Scientist: The target is a bacterial YlxR family protein: MCASRSSSPAGNSRCARRKRLPKPRKRSPRSPIRRCAACRRAAPKSELIRFARDPQTLQVQFDPQQNLPGRGAYLCPNPDCFRLAHKRKSLERTLKVKVDERVIMAAQAELF

The starting antibody Fv, numbered sequentially along each chain, is: VH: QVQLVQSGAEVKKPGASVKVSCKASGYTFTDNLTHWVRQAPGQGLEWMGYIDPDDGETKYNEKFKGKATMTSDTSASTAYMELSSLRSDDTAVYYCARSDPSTNAFDYWGQGTTVTVSS VL: DIVMTQSPSTLSASVGDRVTITCKASQSISNWLAWYQQKPGKAPKLLISDATSLESGVPSRFSGSGSGTEFTLTISSLQPDDFATYFCQQVYKVPLTFGQGTKLEIK

This is the structural model for those sequences.
């Protein structure tokens, strides 16, 4: 609803409207907000690193393209959050399954 | 301390349904998956599936799809499993258990609920 | 599905004996294995996680070893409290699966 636009000068309908369900989302609209599993800082998910729990195998994978199916967990793209997540089992707590430490380490090595 | 307390024994006729409850205490219920395990008389353990109480996500062993329905009530810290269209071979003890995210092992179990299906 | 095969199915032993129970996975599960003890009429109790890690409060005579496809549970000096049924479980891939159990009986 564009009710808030009534406050404006006349036109008011500058707000974006929700589009039809079947259309794919455009590249780079406002990203949904997610929290880093380690530091809890909120950020658009496009600014965070995703790990996905596979719904069949329960294996957790590094998902730099953010396109793997399943529940996701996110980390800030900095070494301190990766170190803290590894030390504190932050991905495991968020995803509620064991995470192979090599997955975190390989992602860290690739990014830093 | 961590505890899972299940509802009492049930005796049912074939074709009926039963809903078993599993009340969690001593931990944050939404932090752990809750699993259901079946044990027929004199038999081994059989994993039926889990529920994630945080968002209601479920995963079922294919053998029990259509037979079992897992739900939870986070305000009551309680998981439920409903068994439908009961048959005599559904007679078993049914356990709930939580898994430890750091190992996936089932570190705490309910006491079990005996469901007997007889005509 | 990953099939977990325990051997033996039944084991007779005396107090003081060293006993070994084996569990074989039909494919590699790395160290994603748990061991449980179950006494008649009771829920299973977790003994070992990650194939080798002893759970708190479990007596040190219990130990686990193995990785990949073959795993063992060893009780170094059997006590009266240890007569029970033992199960391994893979926690690597759904459906999560248990071994068929090993009943440990008094000889």
């Amino acid at each position: 609803m564009c009710a808030s636009r009534s406050s404006s000068p006349a036109g008011n309908s500058r707000c974006a409207r929700r589009k039809r369900l079947p259309k794919p989302r455009k590249r780079s609209p406002r990203s949904p907000i997610r929290r880093c599993a380690a530091c809890r800082r909120a950020a658009p998910k496009s600014e965070l690193i995703r790990f996905a729990r596979d719904p069949q195998t329960l294996q957790v994978q590094f998902d730099p393209q953010q396109n793997l199916p399943g529940r996701g967990a996110y980390l800030c793209p900095n070494p301190d959050c990766f170190r803290l997540a590894h030390k504190r089992k932050s991905l495991e707590r968020t995803l509620k399954v064991k995470v192979d430490e090599r997955v975190i380490m390989a992602a860290q090595a690739e990014l830093f | 301390q961590v505890q899972l307390v299940q509802s009492g024994a049930e005796v049912k006729k074939p074709g009926a349904s039963v809903k078993v409850s599993c009340k969690a205490s001593g931990y944050t219920f939404t932090d752990n998956l809750t699993h259901w395990v079946r044990q027929a008389p004199g038999q081994g353990l059989e994993w039926m599936g889990y529920i994630d109480p945080d968002d209601g996500e479920t995963k079922y062993n294919e053998k029990f799809k259509g037979k079992a329905t897992m739900t939870s009530d986070t305000s009551a810290s309680t998981a439920y499993m409903e068994l439908s269209s009961l048959r005599s071979d559904d007679t078993a003890v049914y356990y709930c258990a939580r898994s430890d995210p750091s190992t996936n092992a089932f570190d705490y179990w309910g006491q079990g609920t005996t469901v007997t299906v007889s005509s | 599905d990953i099939v977990m095969t325990q051997s033996p199915s039944t084991l007779s032993a005396s107090v003081g004996d060293r006993v070994t129970i084996t569990c074989k996975a039909s494919q590699s599960i790395s160290n994603w294995l748990a061991w449980y003890q179950q006494k008649p009429g009771k829920a299973p109790k977790l003994l070992i996680s990650d194939a080798t890690s002893l759970e708190s409060g479990v007596p040190s005579r219990f130990s686990g070893s193995g990785s990949g496809t073959e795993f063992t549970l060893t009780i170094s000096s059997l006590q009266p409290d240890d007569f029970a049924t033992y199960f391994c479980q893979q926690v690597y891939k759904v459906p999560l699966t248990f071994g068929q159990g090993t009943k440990l009986e008094i000889k």

All structures and binding effects here are computed rather than measured.

The first trial changes heavy tyrosine 50 to histidine and heavy aspartate 54 to serine. Tyr50 rests against target Leu58, and Asp54 forms a salt bridge with target Lys96. Should I expect these mutations to leave binding intact, or change it?

Colleague: Expect a large change for the worse. No reliable complex emerges. Losing the aromatic contact, the charge pair or both may be responsible.

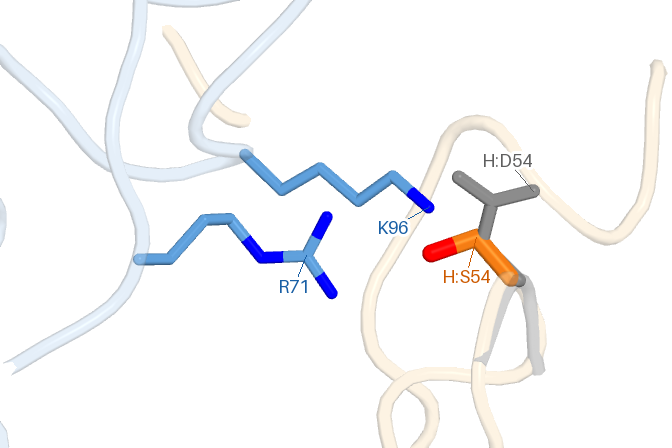
Heavy aspartate 54 to serine is overlaid on the parent pose, with the old side chain gray, the new orange, and target Arg71 and Lys96 blue. Throughout, dashed lines are the polar contacts of just the one model drawn; the discussion ignores those that don't recur across predictions.

Scientist: Next come heavy threonine 30 to tryptophan, heavy asparagine 104 to tryptophan, light tryptophan 32 to tyrosine and light tyrosine 92 to leucine. On the target, Thr30 contacts Lys96, Asn104 and Trp32 meet Lys98, and Tyr92 meets Gln59. Does recognition improve?

Colleague: No, predicted recognition worsens sharply. The binding arrangement becomes uncertain. Altering two partners of target Lys98 could be costly, but no mutation is isolated.

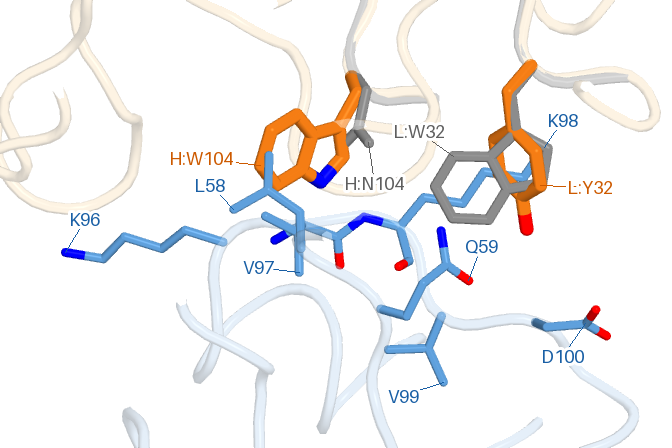
Light tryptophan 32 to tyrosine and heavy asparagine 104 to tryptophan are overlaid on the parent pose near target Gln59 and Lys98.

Scientist: Take heavy tyrosine 50 to arginine and heavy proline 101 to asparagine. Tyr50 touches target Leu58; Pro101 lies against target Glu92 and Lys96 and shares a backbone hydrogen bond with Lys98. Which direction does binding move?

Colleague: Steeply downward in the prediction, with no dependable pose. Arginine may suit neither the hydrophobic leucine nor this positively charged target, though that is an inference.

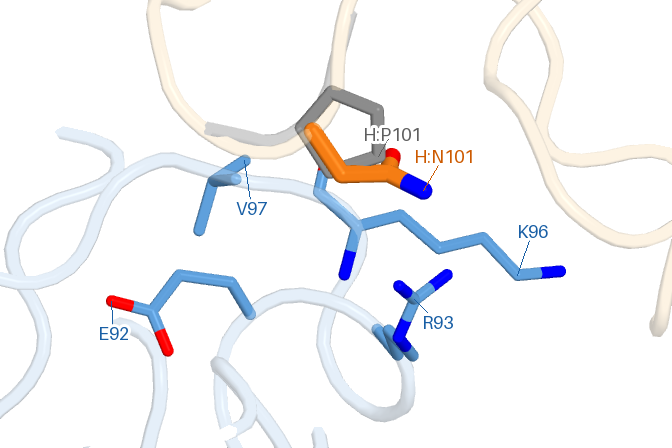
Heavy proline 101 to asparagine is overlaid on the parent pose near target Glu92 and Lys96.

Scientist: Now consider heavy aspartate 31 to glutamate, heavy aspartate 54 to tryptophan, light tyrosine 92 to leucine and light lysine 93 to serine. Asp31 grazes target Lys96 and Asp54 pairs with it; Tyr92 and Lys93 touch target Gln59 and Thr57, respectively. Is this predicted to strengthen or weaken binding?

Colleague: Predicted to weaken it greatly. The antibody cannot be placed reliably; removing an acid beside target Lys96 may contribute.

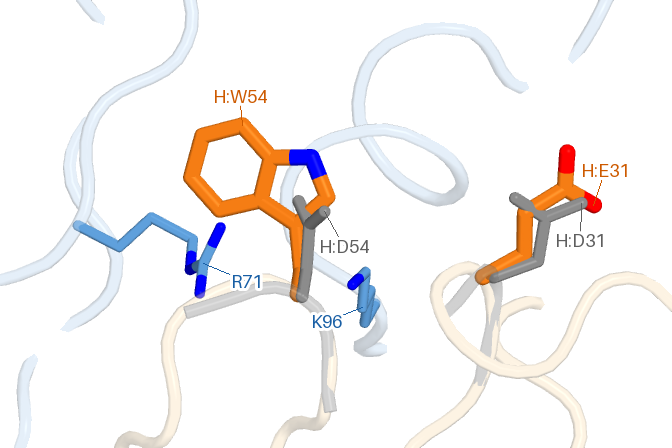
Heavy aspartate 54 to tryptophan and aspartate 31 to glutamate are overlaid on the parent pose near target Arg71 and Lys96.

Scientist: Heavy Asp31 and Ser102 only brush target Lys96 and Lys98, respectively. Should I expect aspartate 31 to asparagine with serine 102 to threonine to change binding?

Colleague: Expect a change for the better, and this becomes the parent sequence. Asn31 remains peripheral, while Thr102 rests against target Lys89. Its extra methyl group may help, but the two effects cannot be separated.

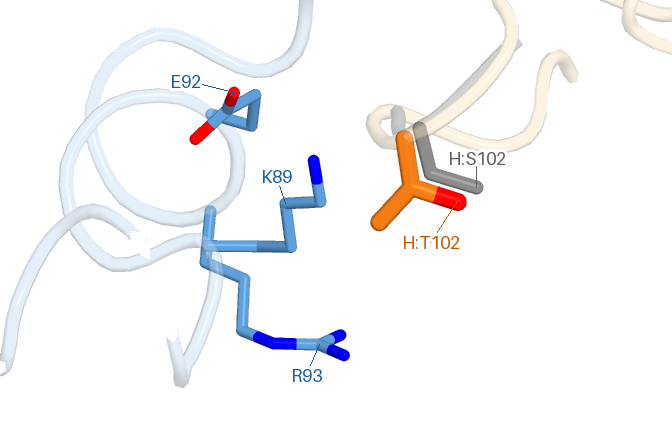
Heavy serine 102 to threonine appears with target Lys89, Glu92 and Arg93.

Scientist: In the heavy chain, take asparagine 31 to aspartate, threonine 34 to methionine, proline 101 to asparagine and threonine 103 to serine. Pro101 contacts target Lys96 and Lys98, which Asn31 and Thr103 respectively graze; Thr34 has no steady partner. Does recognition improve?

Colleague: No, predicted recognition is about the same, so the parent sequence stays. Asn101 keeps the packing and backbone hydrogen bond, and the others gain nothing. Proline thus seems dispensable, pointing toward heavy Arg50 in the earlier loss.

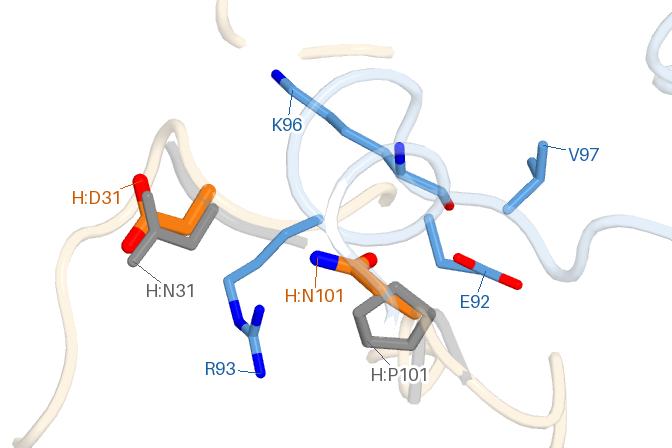
Heavy proline 101 to asparagine and asparagine 31 to aspartate appear with target Glu92 and Lys96.

Scientist: Heavy Thr103 skims target Lys98, and light Val94 sits against target Thr57 and Leu58. Which direction does binding move with heavy threonine 103 to serine and light valine 94 to leucine?

Colleague: Far downward, as modelled. There is no trustworthy pose, and the contacts do not explain why such conservative mutations cost so much.

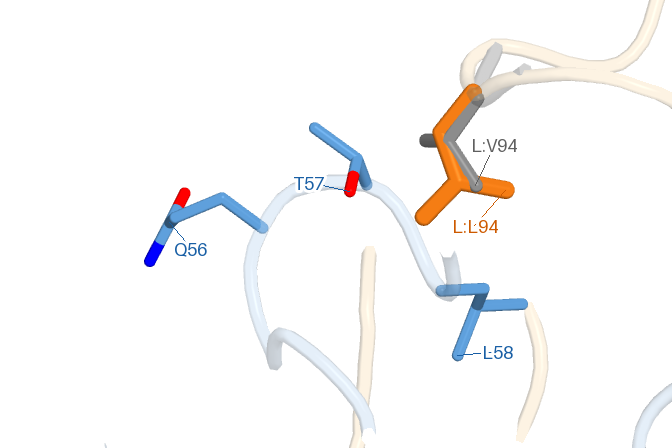
Light valine 94 to leucine is overlaid on the parent pose near target Gln56, Thr57 and Leu58.

Scientist: Heavy Thr102 touches target Lys89, while heavy Asn104 lies against target Lys98 and hydrogen-bonds to its backbone. Is threonine 102 to aspartate with asparagine 104 to tryptophan predicted to strengthen or weaken binding?

Colleague: Predicted to weaken it severely, leaving no convincing complex. Both variants with Trp104 fare badly, suggesting that a bulky ring cannot replace the small polar group, though neither isolates it.

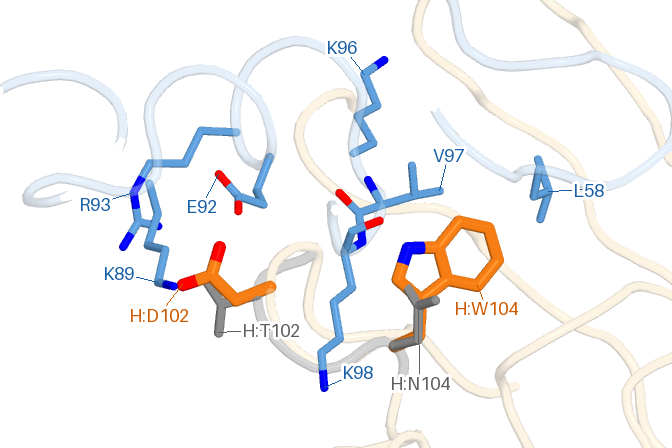
Heavy threonine 102 to aspartate and asparagine 104 to tryptophan are overlaid on the parent pose near target Lys89 and Lys98.

Scientist: Heavy Asp54 forms salt bridges with target Arg71 and Lys96; light Val94 touches target Thr57 and Leu58. Should I expect heavy aspartate 54 to glutamate with light valine 94 to leucine to leave binding intact?

Colleague: Expect it to change for the better; both enter the parent sequence. Glu54 keeps both bridges, and Leu94 contacts target Leu58. Heavy Lys59 trades target Gln56 for a hydrogen bond to the Pro55 backbone, and heavy Asp52 loses its bridge to target Arg53. Leu94 also appears in a large loss, so perhaps the longer acid helps accommodate it.

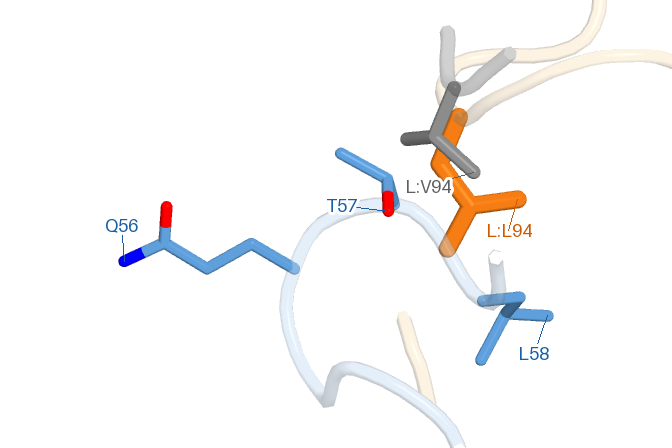
Light valine 94 to leucine appears with target Gln56, Thr57 and Leu58.

Scientist: Heavy Thr103 grazes target Lys98, which heavy Asn104 holds by packing and a hydrogen bond. Does threonine 103 to lysine with asparagine 104 to serine improve recognition?

Colleague: No, predicted recognition worsens. Ser104 keeps the hydrogen bond but loses the packing, and Lys103 hardly makes contact. Serine may be too small, and the added positive charge may be unwelcome.

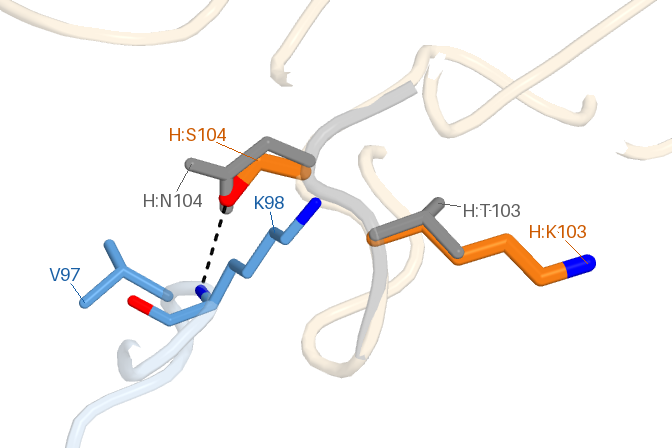
Heavy asparagine 104 to serine and threonine 103 to lysine appear with target Val97 and Lys98.

Scientist: Heavy Asp52 bridges to target Arg71 and Lys96, while heavy Asp55 scarcely reaches Arg71. Which direction does binding move with aspartate 52 to tyrosine and aspartate 55 to glutamate?

Colleague: Downward, in the prediction. Tyr52 touches both residues but forfeits the salt bridges. Glu55 gains one with target Arg71, apparently too little compensation.

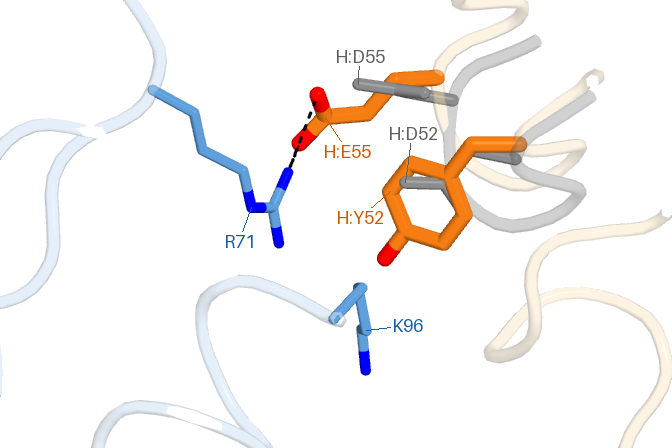
Heavy aspartate 52 to tyrosine and aspartate 55 to glutamate appear with target Arg71 and Lys96.

Scientist: Heavy Leu33 lies against target Lys96, and heavy Glu54 pairs with that lysine and target Arg71. Is leucine 33 to glutamate with glutamate 54 to glutamine predicted to strengthen or weaken binding?

Colleague: Predicted to weaken it greatly. Glu33 gains a salt bridge to target Arg53, but Gln54 exchanges its bridges for a hydrogen bond to Lys96. Other contacts rearrange, with heavy Tyr50 and Asn104 losing their packing against target Leu58 and Lys98. Where the negative charge sits seems to matter.

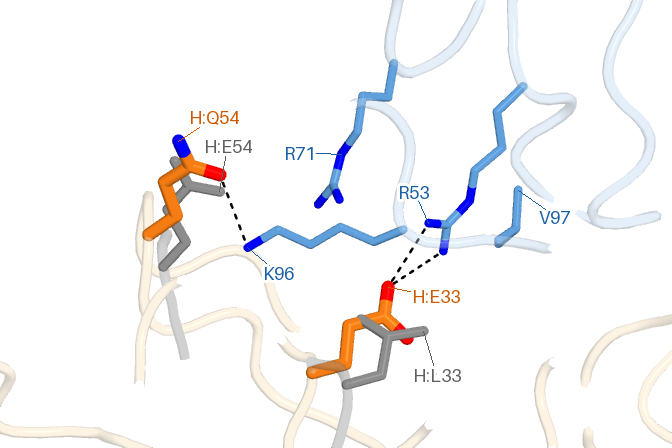
Heavy leucine 33 to glutamate and glutamate 54 to glutamine appear with target Arg53, Arg71 and Lys96.

Scientist: Heavy Glu54 pairs with target Arg71 and Lys96, and light Asp50 with target Lys98. Does heavy glutamate 54 to aspartate with light aspartate 50 to glutamate improve recognition?

Colleague: No, predicted recognition is much worse, and the pose is unresolved. Both charges are preserved, so side-chain length probably matters at one or both positions.

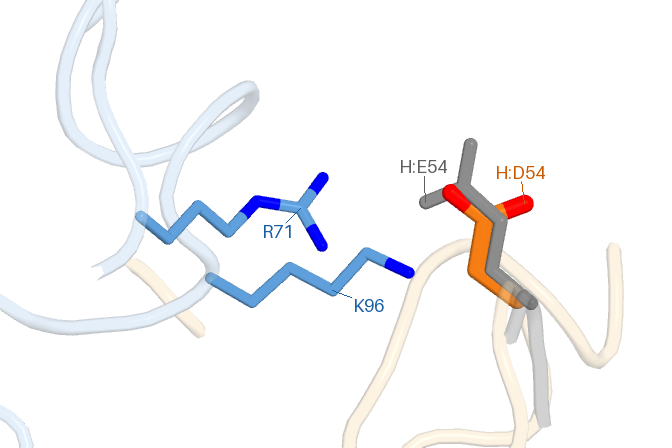
Heavy glutamate 54 to aspartate is overlaid on the parent pose near target Arg71 and Lys96.

Scientist: Consider heavy asparagine 31 to aspartate, heavy aspartate 55 to tyrosine, heavy threonine 102 to serine and light leucine 96 to phenylalanine. On the target, Asn31 grazes Lys96, Asp55 grazes Arg71 and Thr102 meets Lys89; light Leu96 has no steady contact. Should I expect binding to change?

Colleague: Expect a change for the better; all four enter the parent sequence. Tyr55 lies against target Arg71, Phe96 brushes Leu58, and the restored Asp31 and Ser102 keep their positions' contacts. Heavy Pro101 and light Leu94 gain target Glu92 and Gln56, while heavy Asp52 and Lys59 lose their bonds to target Arg71 and Pro55. An aromatic ring against arginine is a plausible benefit, but is not isolated.

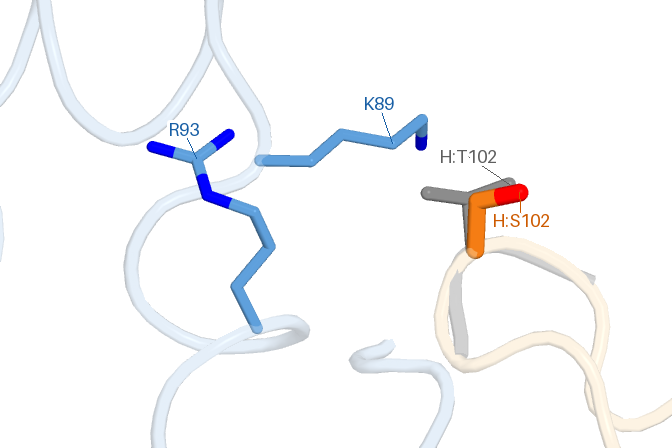
Heavy threonine 102 to serine appears with target Lys89 and Arg93.

Scientist: Heavy Thr103 skims target Lys98, and light Trp32 spans target Gln59, Lys98, Val99 and Asp100. Which direction does binding move with heavy threonine 103 to tyrosine and light tryptophan 32 to glutamate?

Colleague: Sharply downward, as computed. The antibody sits differently, with Tyr103 against target Arg71 and Glu32 bridging to target Arg34 and Lys45. Losing the broad tryptophan surface may undo the original arrangement.

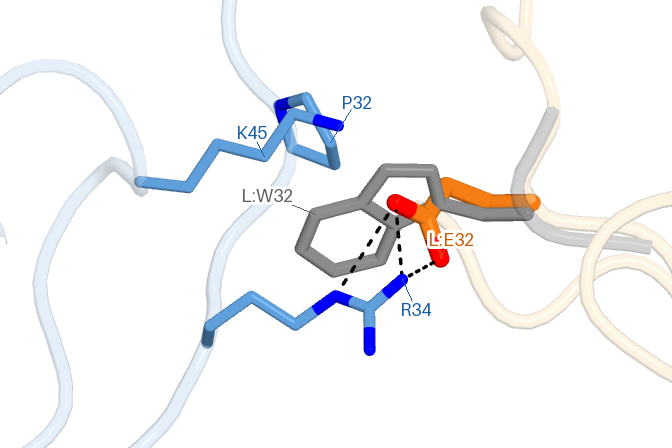
Light tryptophan 32 to glutamate appears with target Pro32, Arg34 and Lys45, the parent overlaid on the variant's pose.

Scientist: Heavy Pro101 contacts target Glu92, Lys96 and the Lys98 backbone; light Asn31 hydrogen-bonds to target Lys98. Is heavy proline 101 to valine with light asparagine 31 to lysine predicted to strengthen or weaken binding?

Colleague: Neither; predicted binding stays about the same, and the parent sequence stands. Val101 keeps those contacts and adds target Arg93, while Lys31 has no steady partner and heavy Ser102 loses target Lys89. Gains and losses may cancel.

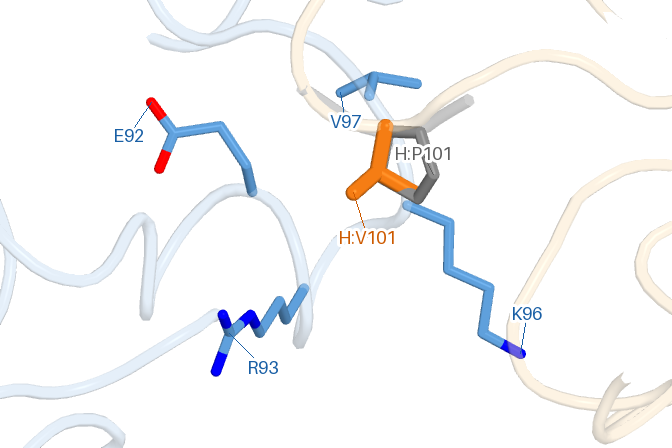
Heavy proline 101 to valine appears with target Glu92, Arg93 and Lys96.

Scientist: Which design is best overall?

Colleague: The one carrying heavy Glu54 and Tyr55 with light Leu94 and Phe96, predicted to bind far better than the start: VH: QVQLVQSGAEVKKPGASVKVSCKASGYTFTDNLTHWVRQAPGQGLEWMGYIDPEYGETKYNEKFKGKATMTSDTSASTAYMELSSLRSDDTAVYYCARSDPSTNAFDYWGQGTTVTVSS VL: DIVMTQSPSTLSASVGDRVTITCKASQSISNWLAWYQQKPGKAPKLLISDATSLESGVPSRFSGSGSGTEFTLTISSLQPDDFATYFCQQVYKLPFTFGQGTKLEIK

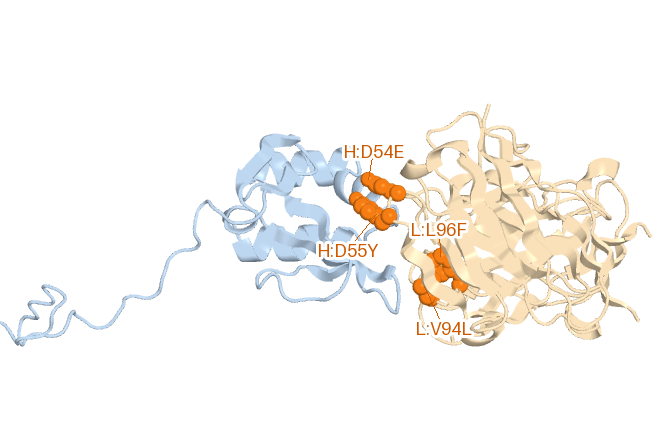
The final complex shows the target pale blue, the antibody pale orange and side chains differing from the start as orange spheres.

Scientist: What does this target want from a binder?

Colleague: The predictions favor precisely placed acids facing its basic residues: heavy Asp52, Glu54 and Glu57 around target Lys96 and Arg53, and light Asp50 at target Lys98. They favor aromatic or hydrophobic surfaces alongside: heavy Leu33 on target Lys96, heavy Tyr55 on target Arg71, light Trp32 on target Lys98, and heavy Tyr50 with light Tyr92 and Leu94 along target Gln56 to Gln59. The target's Lys98 backbone is held by a compact amide, heavy Asn104, and by the backbone of heavy 101, where several side chains seem tolerated.

Because the mutations come in groups, the warnings are inferences: avoid neutralizing heavy 52 or 54, replacing heavy Tyr50 or light Trp32, or putting bulk at heavy 104. Neither a new salt bridge nor a conservative substitution guarantees that predicted binding is preserved.